# An antibody Fv against an SCP2 domain-containing protein

The target was an SCP2 domain-containing protein from Gammaproteobacteria.

Target sequence: MDLDELNAYLARLHGLATVEKINVPTEQASGSLKIKFNGDIGTRDNGEIEVEFLDVDSLSLAFSLVGPIKIVIANELVSSYLNENYLETNFNFYQLIDDVGVKWWIYAKNFRAKKLPAFYK

Starting Fv, heavy chain (HC) and light chain (LC), each numbered sequentially: VH: QVQLLESGGGLVQPGGSLRLSCAASGFTSENDYDSWVRQAPGKGLEWVSGIKVLGLRTYYADSVKGRFTISRDNSKNTLYLQMNSLRAEDTAVYYCARDTWDPETKKYSDYWGQGTLVTVSS VL: QSVLTQPPSASGTPGQRVTISCSGSSSNFGDSYFSWYQQLPGTAPKLLIYKNDERPSGVPDRFSGSKSGTSASLAISGLQSEDEADYYCSARDKSVQVVVFGGGTKLTVL

Computed backbone of the complex, before any changes:
């Protein structure tokens, strides 16, 4: 699933985003961040999507993130946020943007997304 | 303010080993990057190795890959360079340096030690 | 492997403006930020310019930097005798995640 396709799904999800798992990078293991994007409570077919950022180097997370969310790659801005010695080859500076602005950013190599089965009330 | 102090330089024979230390005082920031930069007598600066202070990712110049190991002990705020299989061309003053980026002020600061001399000679 | 090229020397008289150039290959340095360092005799280097044209706190505004393509320039206006030093450019070779220094320029104040 590419970023444009992912953003099309995320545009319909108005619920609270939840961090499902965080792995901190070490000398022996890459970092990762797994996020679940939730739909509206009370609709029968309000699908959910799980996004995992891979090889996470650095991140900043506001206390909460409420949909709809857009994820953008903003590599031109990374040196305003990170020491330029933190920049990695083939990494992306991802920004997660709500109606207020940038709430979360993640510096990582890539992401993968998985549609979850819808649930109902 | 950050202050850096190198130690561990000296005279060693080719094929020998040395371990350099760089003790840091002052704050450690999440955006800090430590490096070793060397300068042979009468020559220019050469970047040797770098390490992210948080996350401990390491980087090496091709001239030292496989022979030198950079590391940190964050509990002691101390940077190390383990130098093995030393060659005459490794003779230099070795500086430790710290780069700090403050994302609120958007200002970059650098801090350097005084240097420690490593001489590799028979 | 990648190289940043500087003139080996430069000179000027007090009050004048002097510039020091630095160039590298487009394939290694085309998108790189350039930094400049001053090294006074017998001392450690000191950062003058980062991100092509920015100054750290405490660096006088008579020091300025610029970049055009893979060429960077350090300008020193209002030249003073204490500016006599070695000057190094530096940039990250983005293909291999290493830092490269130029060969250095000895500035003489006449």
């Amino acid at each position: 699933m590419d970023l444009d396709e992912l953003n099309a799904y995320l545009a319909r999800l108005h619920g609270l985003a939840t961090v499902e798992k965080i792995n901190v990078p070490t000398e022996q293991a890459s970092g990762s961040l797994k996020i679940k994007f939730n739909g509206d409570i009370g609709t029968r077919d309000n699908g959910e999507i799980e996004v995992e950022f891979l090889d996470v180097d650095s991140l900043s997370l506001a206390f909460s993130l409420v949909g709809p969310i857009k994820i953008v790659i903003a590599n031109e801005l990374v040196s305003s946020y990170l020491n330029e010695n933190y920049l990695e080859t083939n990494f992306n500076f991802y920004q997660l943007i709500d109606d207020v602005g940038v709430k979360w950013w993640i510096y990582a190599k890539n992401f993968r997304a998985k549609k979850l089965p819808a649930f109902y009330k | 303010q950050v202050q850096l102090l190198e130690s561990g330089g000296g005279l060693v024979q080719p094929g020998g080993s040395l371990r350099l230390s760089c003790a840091a005082s002052g704050f450690t920031s999440e955006n800090d990057y430590d490096s070793w930069v060397r300068q042979a007598p009468g020559k220019g600066l050469e970047w040797v190795s770098g390490i992210k202070v948080l996350g401990l990712r390491t980087y090496y110049a091709d001239s030292v890959k496989g022979r030198f190991t950079i590391s940190r002990d964050n509990s002691k705020n101390t940077l190390y360079l383990q130098m093995n299989s030393l060659r005459a061309e490794d003779t230099a003053v070795y500086y430790c340096a710290r780069d700090t980026w403050d994302p609120e002020t958007k200002k970059y600061s650098d801090y350097w030690g005084q240097g420690t001399l490593v001489t590799v000679s028979s | 492997q990648s190289v940043l090229t500087q003139p080996p020397s430069a000179s000027g008289t007090p009050g004048q403006r002097v510039t020091i150039s630095c160039s590298g290959s487009s394939s290694n340095f085309g998108d790189s930020y350039f930094s400049w360092y001053q090294q006074l005799p017998g001392t450690a280097p000191k950062l003058l310019i980062y991100k092509n044209d920015e100054r750290p706190s405490g660096v006088p505004d008579r020091f300025s930097g610029s970049k055009s393509g893979t060429s960077a320039s350090l300008a020193i206006s209002g030249l003073q005798s204490e500016d006599e030093a070695d000057y190094y450019c530096s940039a990250r070779d983005k293909s291999v995640q290493v830092v490269v220094f130029g060969g250095g320029t000895k500035l003489t104040v006449l």

Nothing was tested at the bench, so all structures and effects on binding here are a model's predictions.

## CDR-L1 and CDR-H2

The first variant, LC Tyr33Phe, was predicted to bind about as well as the starting design, which remained the template. The tyrosine had hydrogen-bonded to target Ser79 and packed against Ser79 and Glu84. Phenylalanine kept only the Glu84 contact, while HC Tyr108 gained one with target Asn83. The hydroxyl appeared dispensable.

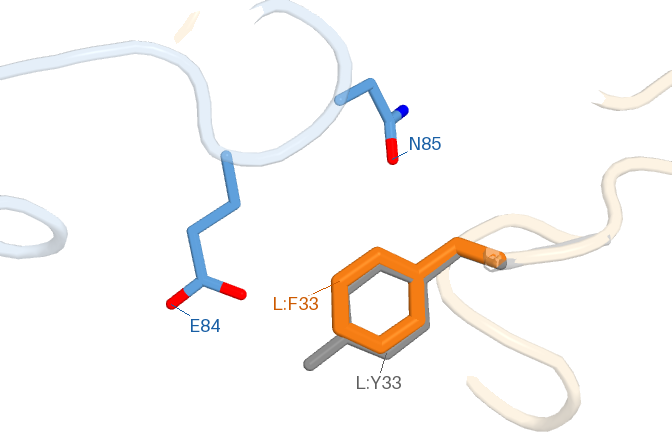
LC Tyr33Phe near target Glu84 and Asn85, with the old side chain in gray, the new one in orange and target residues in blue. Here and below, any dashes link polar atoms that lie close in one sampled model; the discussion ignores those that don't recur across predictions.

The calculation favored HC Lys52Gln, and this variant became the template. Lysine had formed salt bridges with target Asp57 and Glu88. Glutamine gave these up, lay against Leu82 and Asn83, and hydrogen-bonded to the backbone of Asn83 and Tyr86. The pose shifted, bringing HC Asn31 against target Ser79, Ser80 and Tyr81. An amide can both donate and accept hydrogen bonds, which may have suited the loop's exposed backbone.

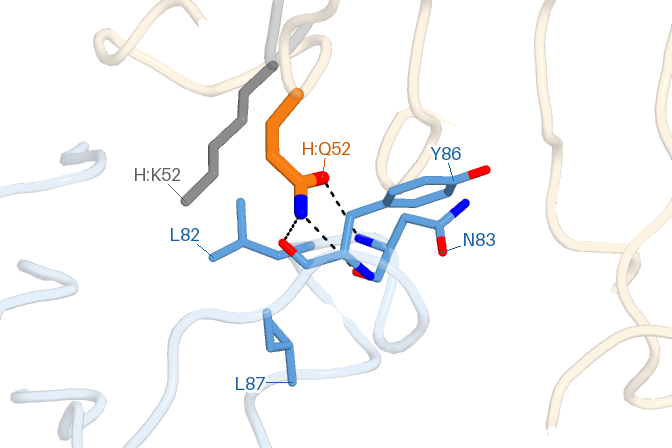
HC Lys52Gln with target Leu82, Asn83, Tyr86 and Leu87.

On the new template, LC Tyr33Phe again left predicted binding essentially unchanged and was not kept. Neither ring had a stable target contact in this pose, so the hydroxyl probably had little to contribute.

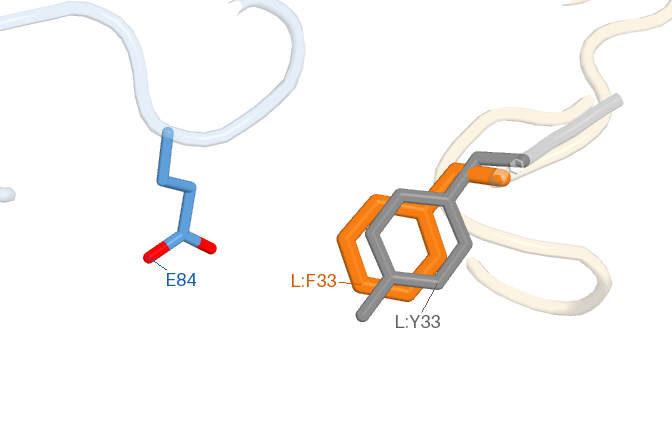
LC Tyr33Phe near target Glu84.

## Substitutions across both chains

A variant combining HC Gln52Arg, Leu54Ser and Tyr108Glu with LC Tyr33Phe was predicted to bind better, and all four substitutions entered the template. The pose moved again. HC Arg52 packed against target Asp57 and Tyr86 and restored a salt bridge to Asp57. HC position 54 left target Trp105 and, as serine, skimmed the Asp57–Leu59 strand.

HC Glu108 replaced the tyrosine's packing along target Asn83–Asn85 with a hydrogen bond to Asn83, and LC Phe33 settled against Glu84 and Asn85. The unchanged HC Leu56 reached target Ile22 and made a backbone hydrogen bond with Gly31. The gain could not be assigned to any one substitution.

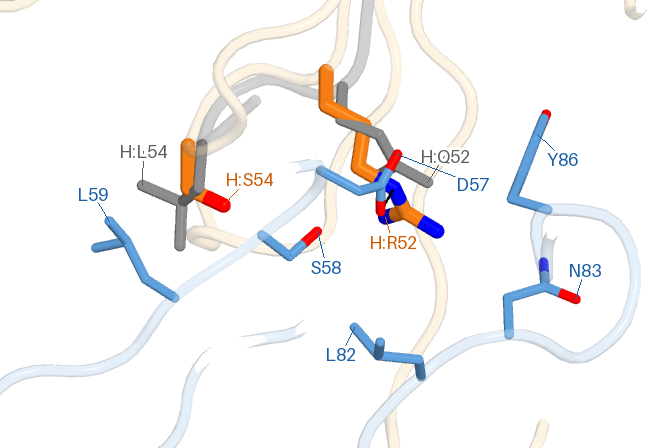
HC Gln52Arg and Leu54Ser with target Asp57, Ser58, Leu59, Leu82, Asn83 and Tyr86.

HC Thr58Tyr and Glu108Tyr, together with LC Arg92Glu and Lys94Val, were strongly disfavored by the calculation. No reliable pose emerged. In the template, HC Thr58 had rested on target Pro25 and HC Glu108 had bonded to Asn83, while LC Arg92 lay against Tyr86 and LC Lys94 bonded to the Asn85 backbone. Removing two positive charges and adding a negative one near target Glu84 and Glu88 may have been costly, but the individual effects were not separated.

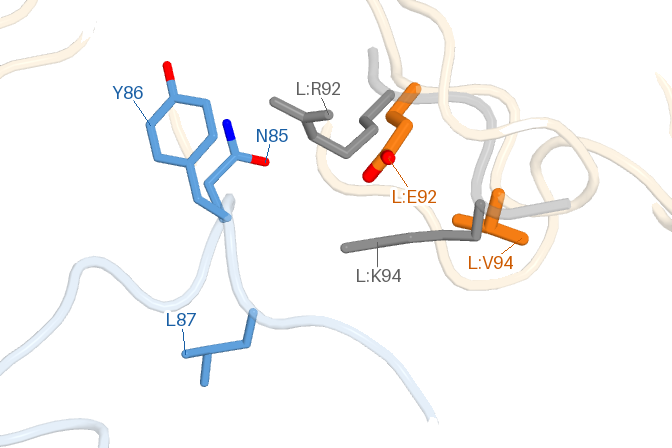
LC Arg92Glu and Lys94Val, overlaid on the earlier pose beside target Asn85, Tyr86 and Leu87.

The combination of HC Glu30Gly and Ser54Phe with LC Phe33Tyr and Lys94Arg was predicted to bind worse. Glycine lost the glutamate's faint contact with target Leu59 and Ser60, and HC Phe54 only grazed Leu59. LC Tyr33 added a hydrogen bond to target Glu84. LC Arg94 lost the lysine's bond to the Asn85 backbone, although LC Arg92 picked one up, and HC Arg57 lost its bond to target Ser30. These mixed changes pointed to no single cause, and the template stayed as it was.

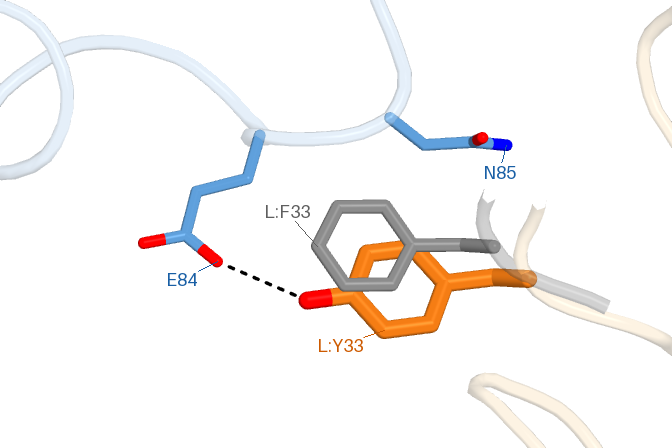
LC Phe33Tyr with target Glu84 and Asn85.

## CDR-H3 and HC position 52

HC Lys106Arg was disfavored by the calculation. Lysine had donated a hydrogen bond to the backbone of target Ser79, whereas arginine merely brushed Ser79 and Ser80. Since the charge was preserved, the loss probably reflected geometry, with the broad guanidinium group fitting less well than the compact amine.

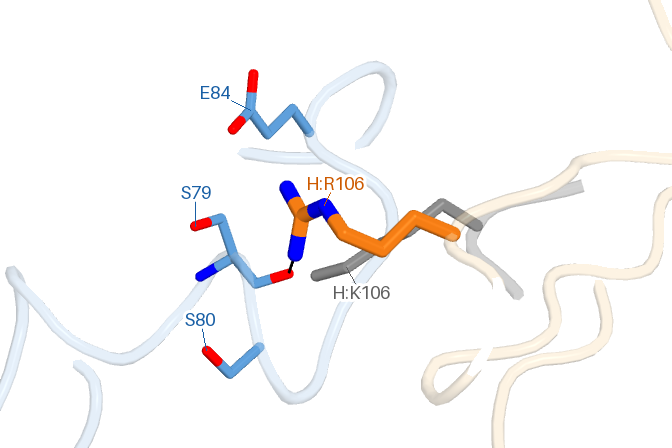
HC Lys106Arg with target Ser79, Ser80 and Glu84.

With HC Arg52Ser, the design was predicted to bind far worse. The model could no longer place the Fv with confidence. Serine is too short to reproduce arginine's salt bridge to target Asp57 or its packing against Tyr86. Glutamine had served in an earlier pose without a charge, so reach probably mattered as well as electrostatics.

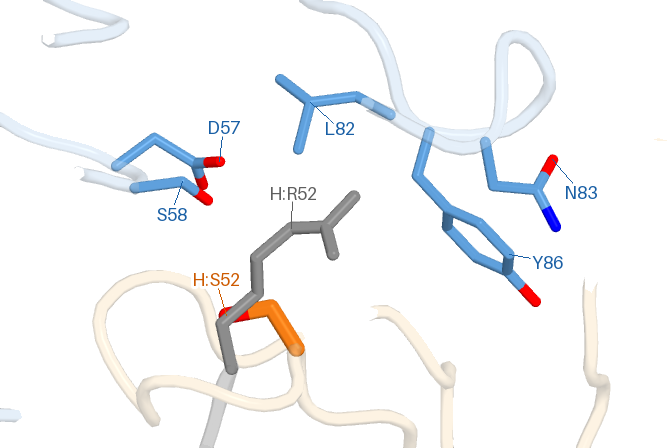
HC Arg52Ser with target Asp57, Ser58, Leu82, Asn83 and Tyr86.

The HC Pro103Leu variant was predicted to bind worse than the template. Proline had only lightly touched target Ser80 and Tyr81, and leucine packed against Tyr81, so the contacts did not explain the result. Proline restricts the backbone and may have helped hold CDR-H3 in shape.

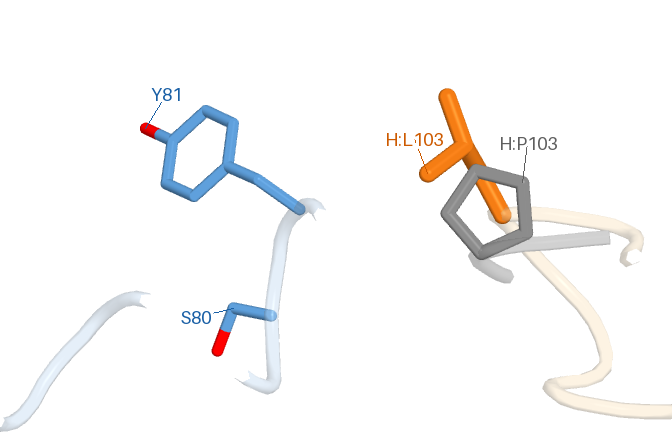
HC Pro103Leu with target Ser80 and Tyr81.

The calculation strongly disfavored a variant carrying HC Arg52Phe, Glu108Gln and Ser109Glu with LC Gln97Gly. HC Phe52 lay against target Asp57, Leu82, Asn83 and Tyr86 but could not form the salt bridge. HC Gln108 hydrogen-bonded to both Asn83 and Asn85, and HC position 109 had no lasting contact before or after. LC Gly97 gave up the packing on target Glu88, and HC Leu56 lost its hold on Ile22 and Gly31. A nonpolar ring beside Asp57 was one plausible liability, although this variant did not isolate it.

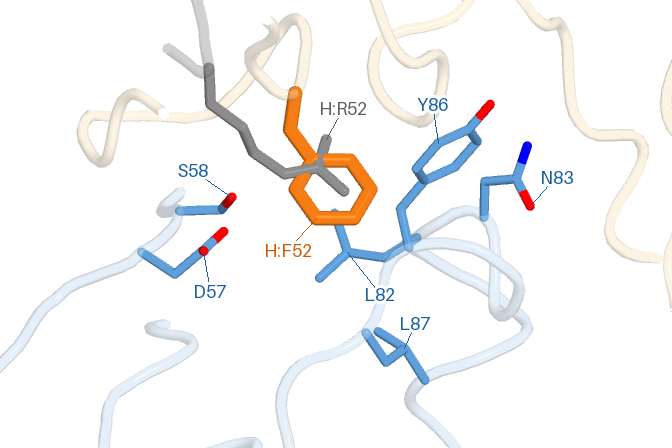
HC Arg52Phe with target Asp57, Ser58, Leu82, Asn83, Tyr86 and Leu87.

## CDR-H2 and CDR-H1

HC Arg57Val was predicted to bind much worse. The arginine had run along target Asp55, Val56, Asp57 and Phe91, with a salt bridge to Glu88 and a hydrogen bond to Ser30. Valine has neither the length nor the charge for this acidic patch, which may be why no dependable pose was found.

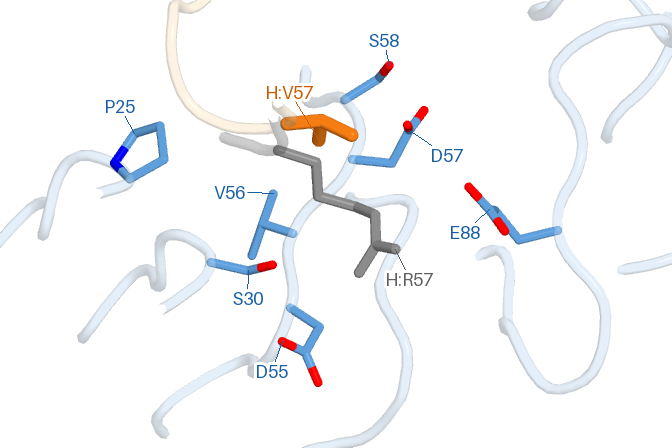
HC Arg57Val, overlaid on the earlier pose among target Pro25, Ser30, Asp55, Val56, Asp57, Ser58 and Glu88.

HC Arg57Phe was also heavily disfavored by the calculation. It too left the pose uncertain. An aromatic ring offers more packing surface than valine but still cannot pair with target Glu88. Together, the two variants suggested that the site needed a long, flexible, positively charged side chain and that hydrophobic bulk was no substitute.

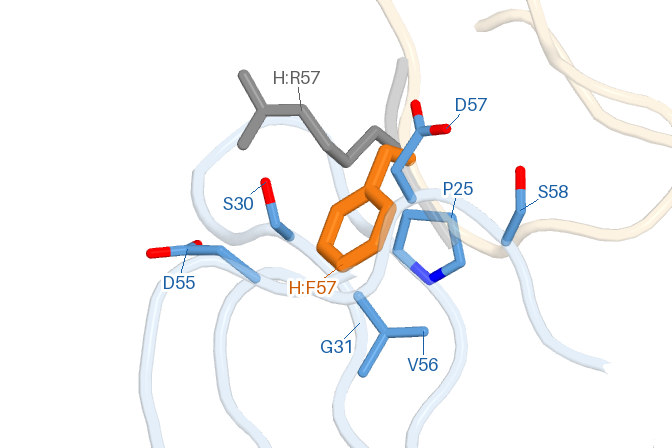
HC Arg57Phe, overlaid on the earlier pose among target Pro25, Ser30, Gly31, Asp55, Val56, Asp57 and Ser58.

HC Val53Ala was predicted to bind far better and became the template. Neither valine nor alanine made a persistent target contact, and the only contact change was the loss of the hydrogen bond from HC Arg57 to target Ser30. The contacts therefore did not account for the gain. A smaller side chain may have let CDR-H2 settle more comfortably, since position 53 sits between Arg52 and the loop's other contacting residues.

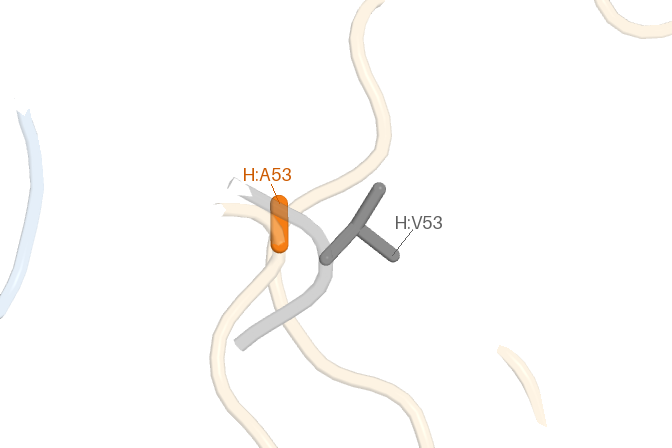
HC Val53Ala, with no target residue close enough to be drawn.

The calculation was essentially indifferent to HC Thr28Ile, which was not carried forward. This CDR-H1 position had no stable contact with the target as either residue. HC Arg57 gained a salt bridge to target Asp55, without an evident benefit.

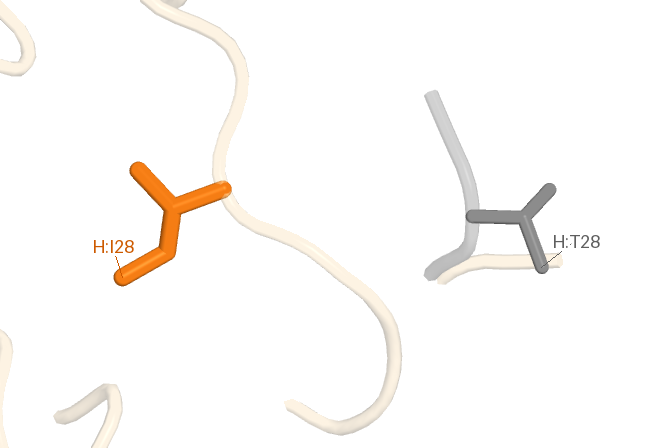
HC Thr28Ile, with no target residue near enough to be shown.

## The final complex

The best design overall carried HC Lys52Arg, Val53Ala, Leu54Ser and Tyr108Glu, and LC Tyr33Phe. It was predicted to bind far better than the starting Fv, with a confidently modelled interface.

Final sequence: VH: QVQLLESGGGLVQPGGSLRLSCAASGFTSENDYDSWVRQAPGKGLEWVSGIRASGLRTYYADSVKGRFTISRDNSKNTLYLQMNSLRAEDTAVYYCARDTWDPETKKESDYWGQGTLVTVSS VL: QSVLTQPPSASGTPGQRVTISCSGSSSNFGDSFFSWYQQLPGTAPKLLIYKNDERPSGVPDRFSGSKSGTSASLAISGLQSEDEADYYCSARDKSVQVVVFGGGTKLTVL

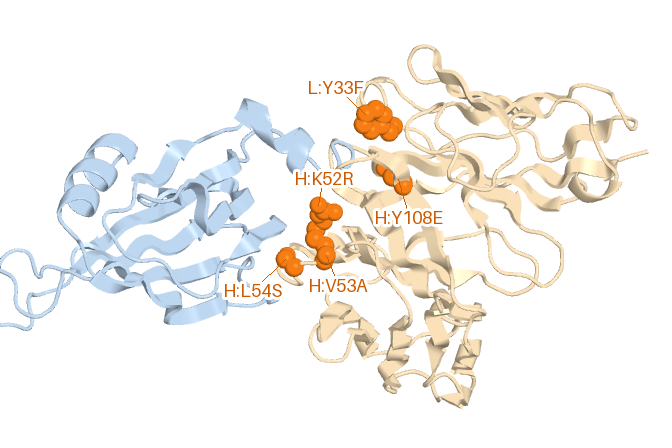
The final complex, with the target in pale blue, the binder in pale orange and side chains that differ from the start as orange spheres.

## What this target wants from a binder

The predictions favored long, basic CDR-H2 side chains against the target's acidic patch: HC Arg52 paired with Asp57 and packed on Tyr86, while HC Arg57 paired with Glu88 and lay along Val56 and Phe91. Single substitutions supported both, and also favored a small residue at HC 53, proline at HC 103 and lysine at HC 106, facing the target's Ser79 backbone.

Other features of the final model were less directly tested. Hydrophobic HC Leu56 packed against target Ile22, Val24 and Val56, and HC Ser54 bonded to the Asp57 backbone. The target's Tyr81–Glu88 stretch was met by aromatic packing from HC Tyr33, HC Trp101 and LC Phe33. Polar partners surrounded it: HC Asp32 and Glu108 at Asn83, LC Lys51 at Glu84, LC Arg92 at Asn85, HC Asp99 at Tyr86 and HC Tyr59 at Glu88.

The predictions argued against shortening HC 52 to serine, placing hydrophobic residues at HC 57, and assuming that arginine can stand in for lysine at HC 106. They also gave little reason to pursue contacts for their own sake, since leucine at HC 103 added packing and was disfavored, while alanine at HC 53 added none and was strongly favored.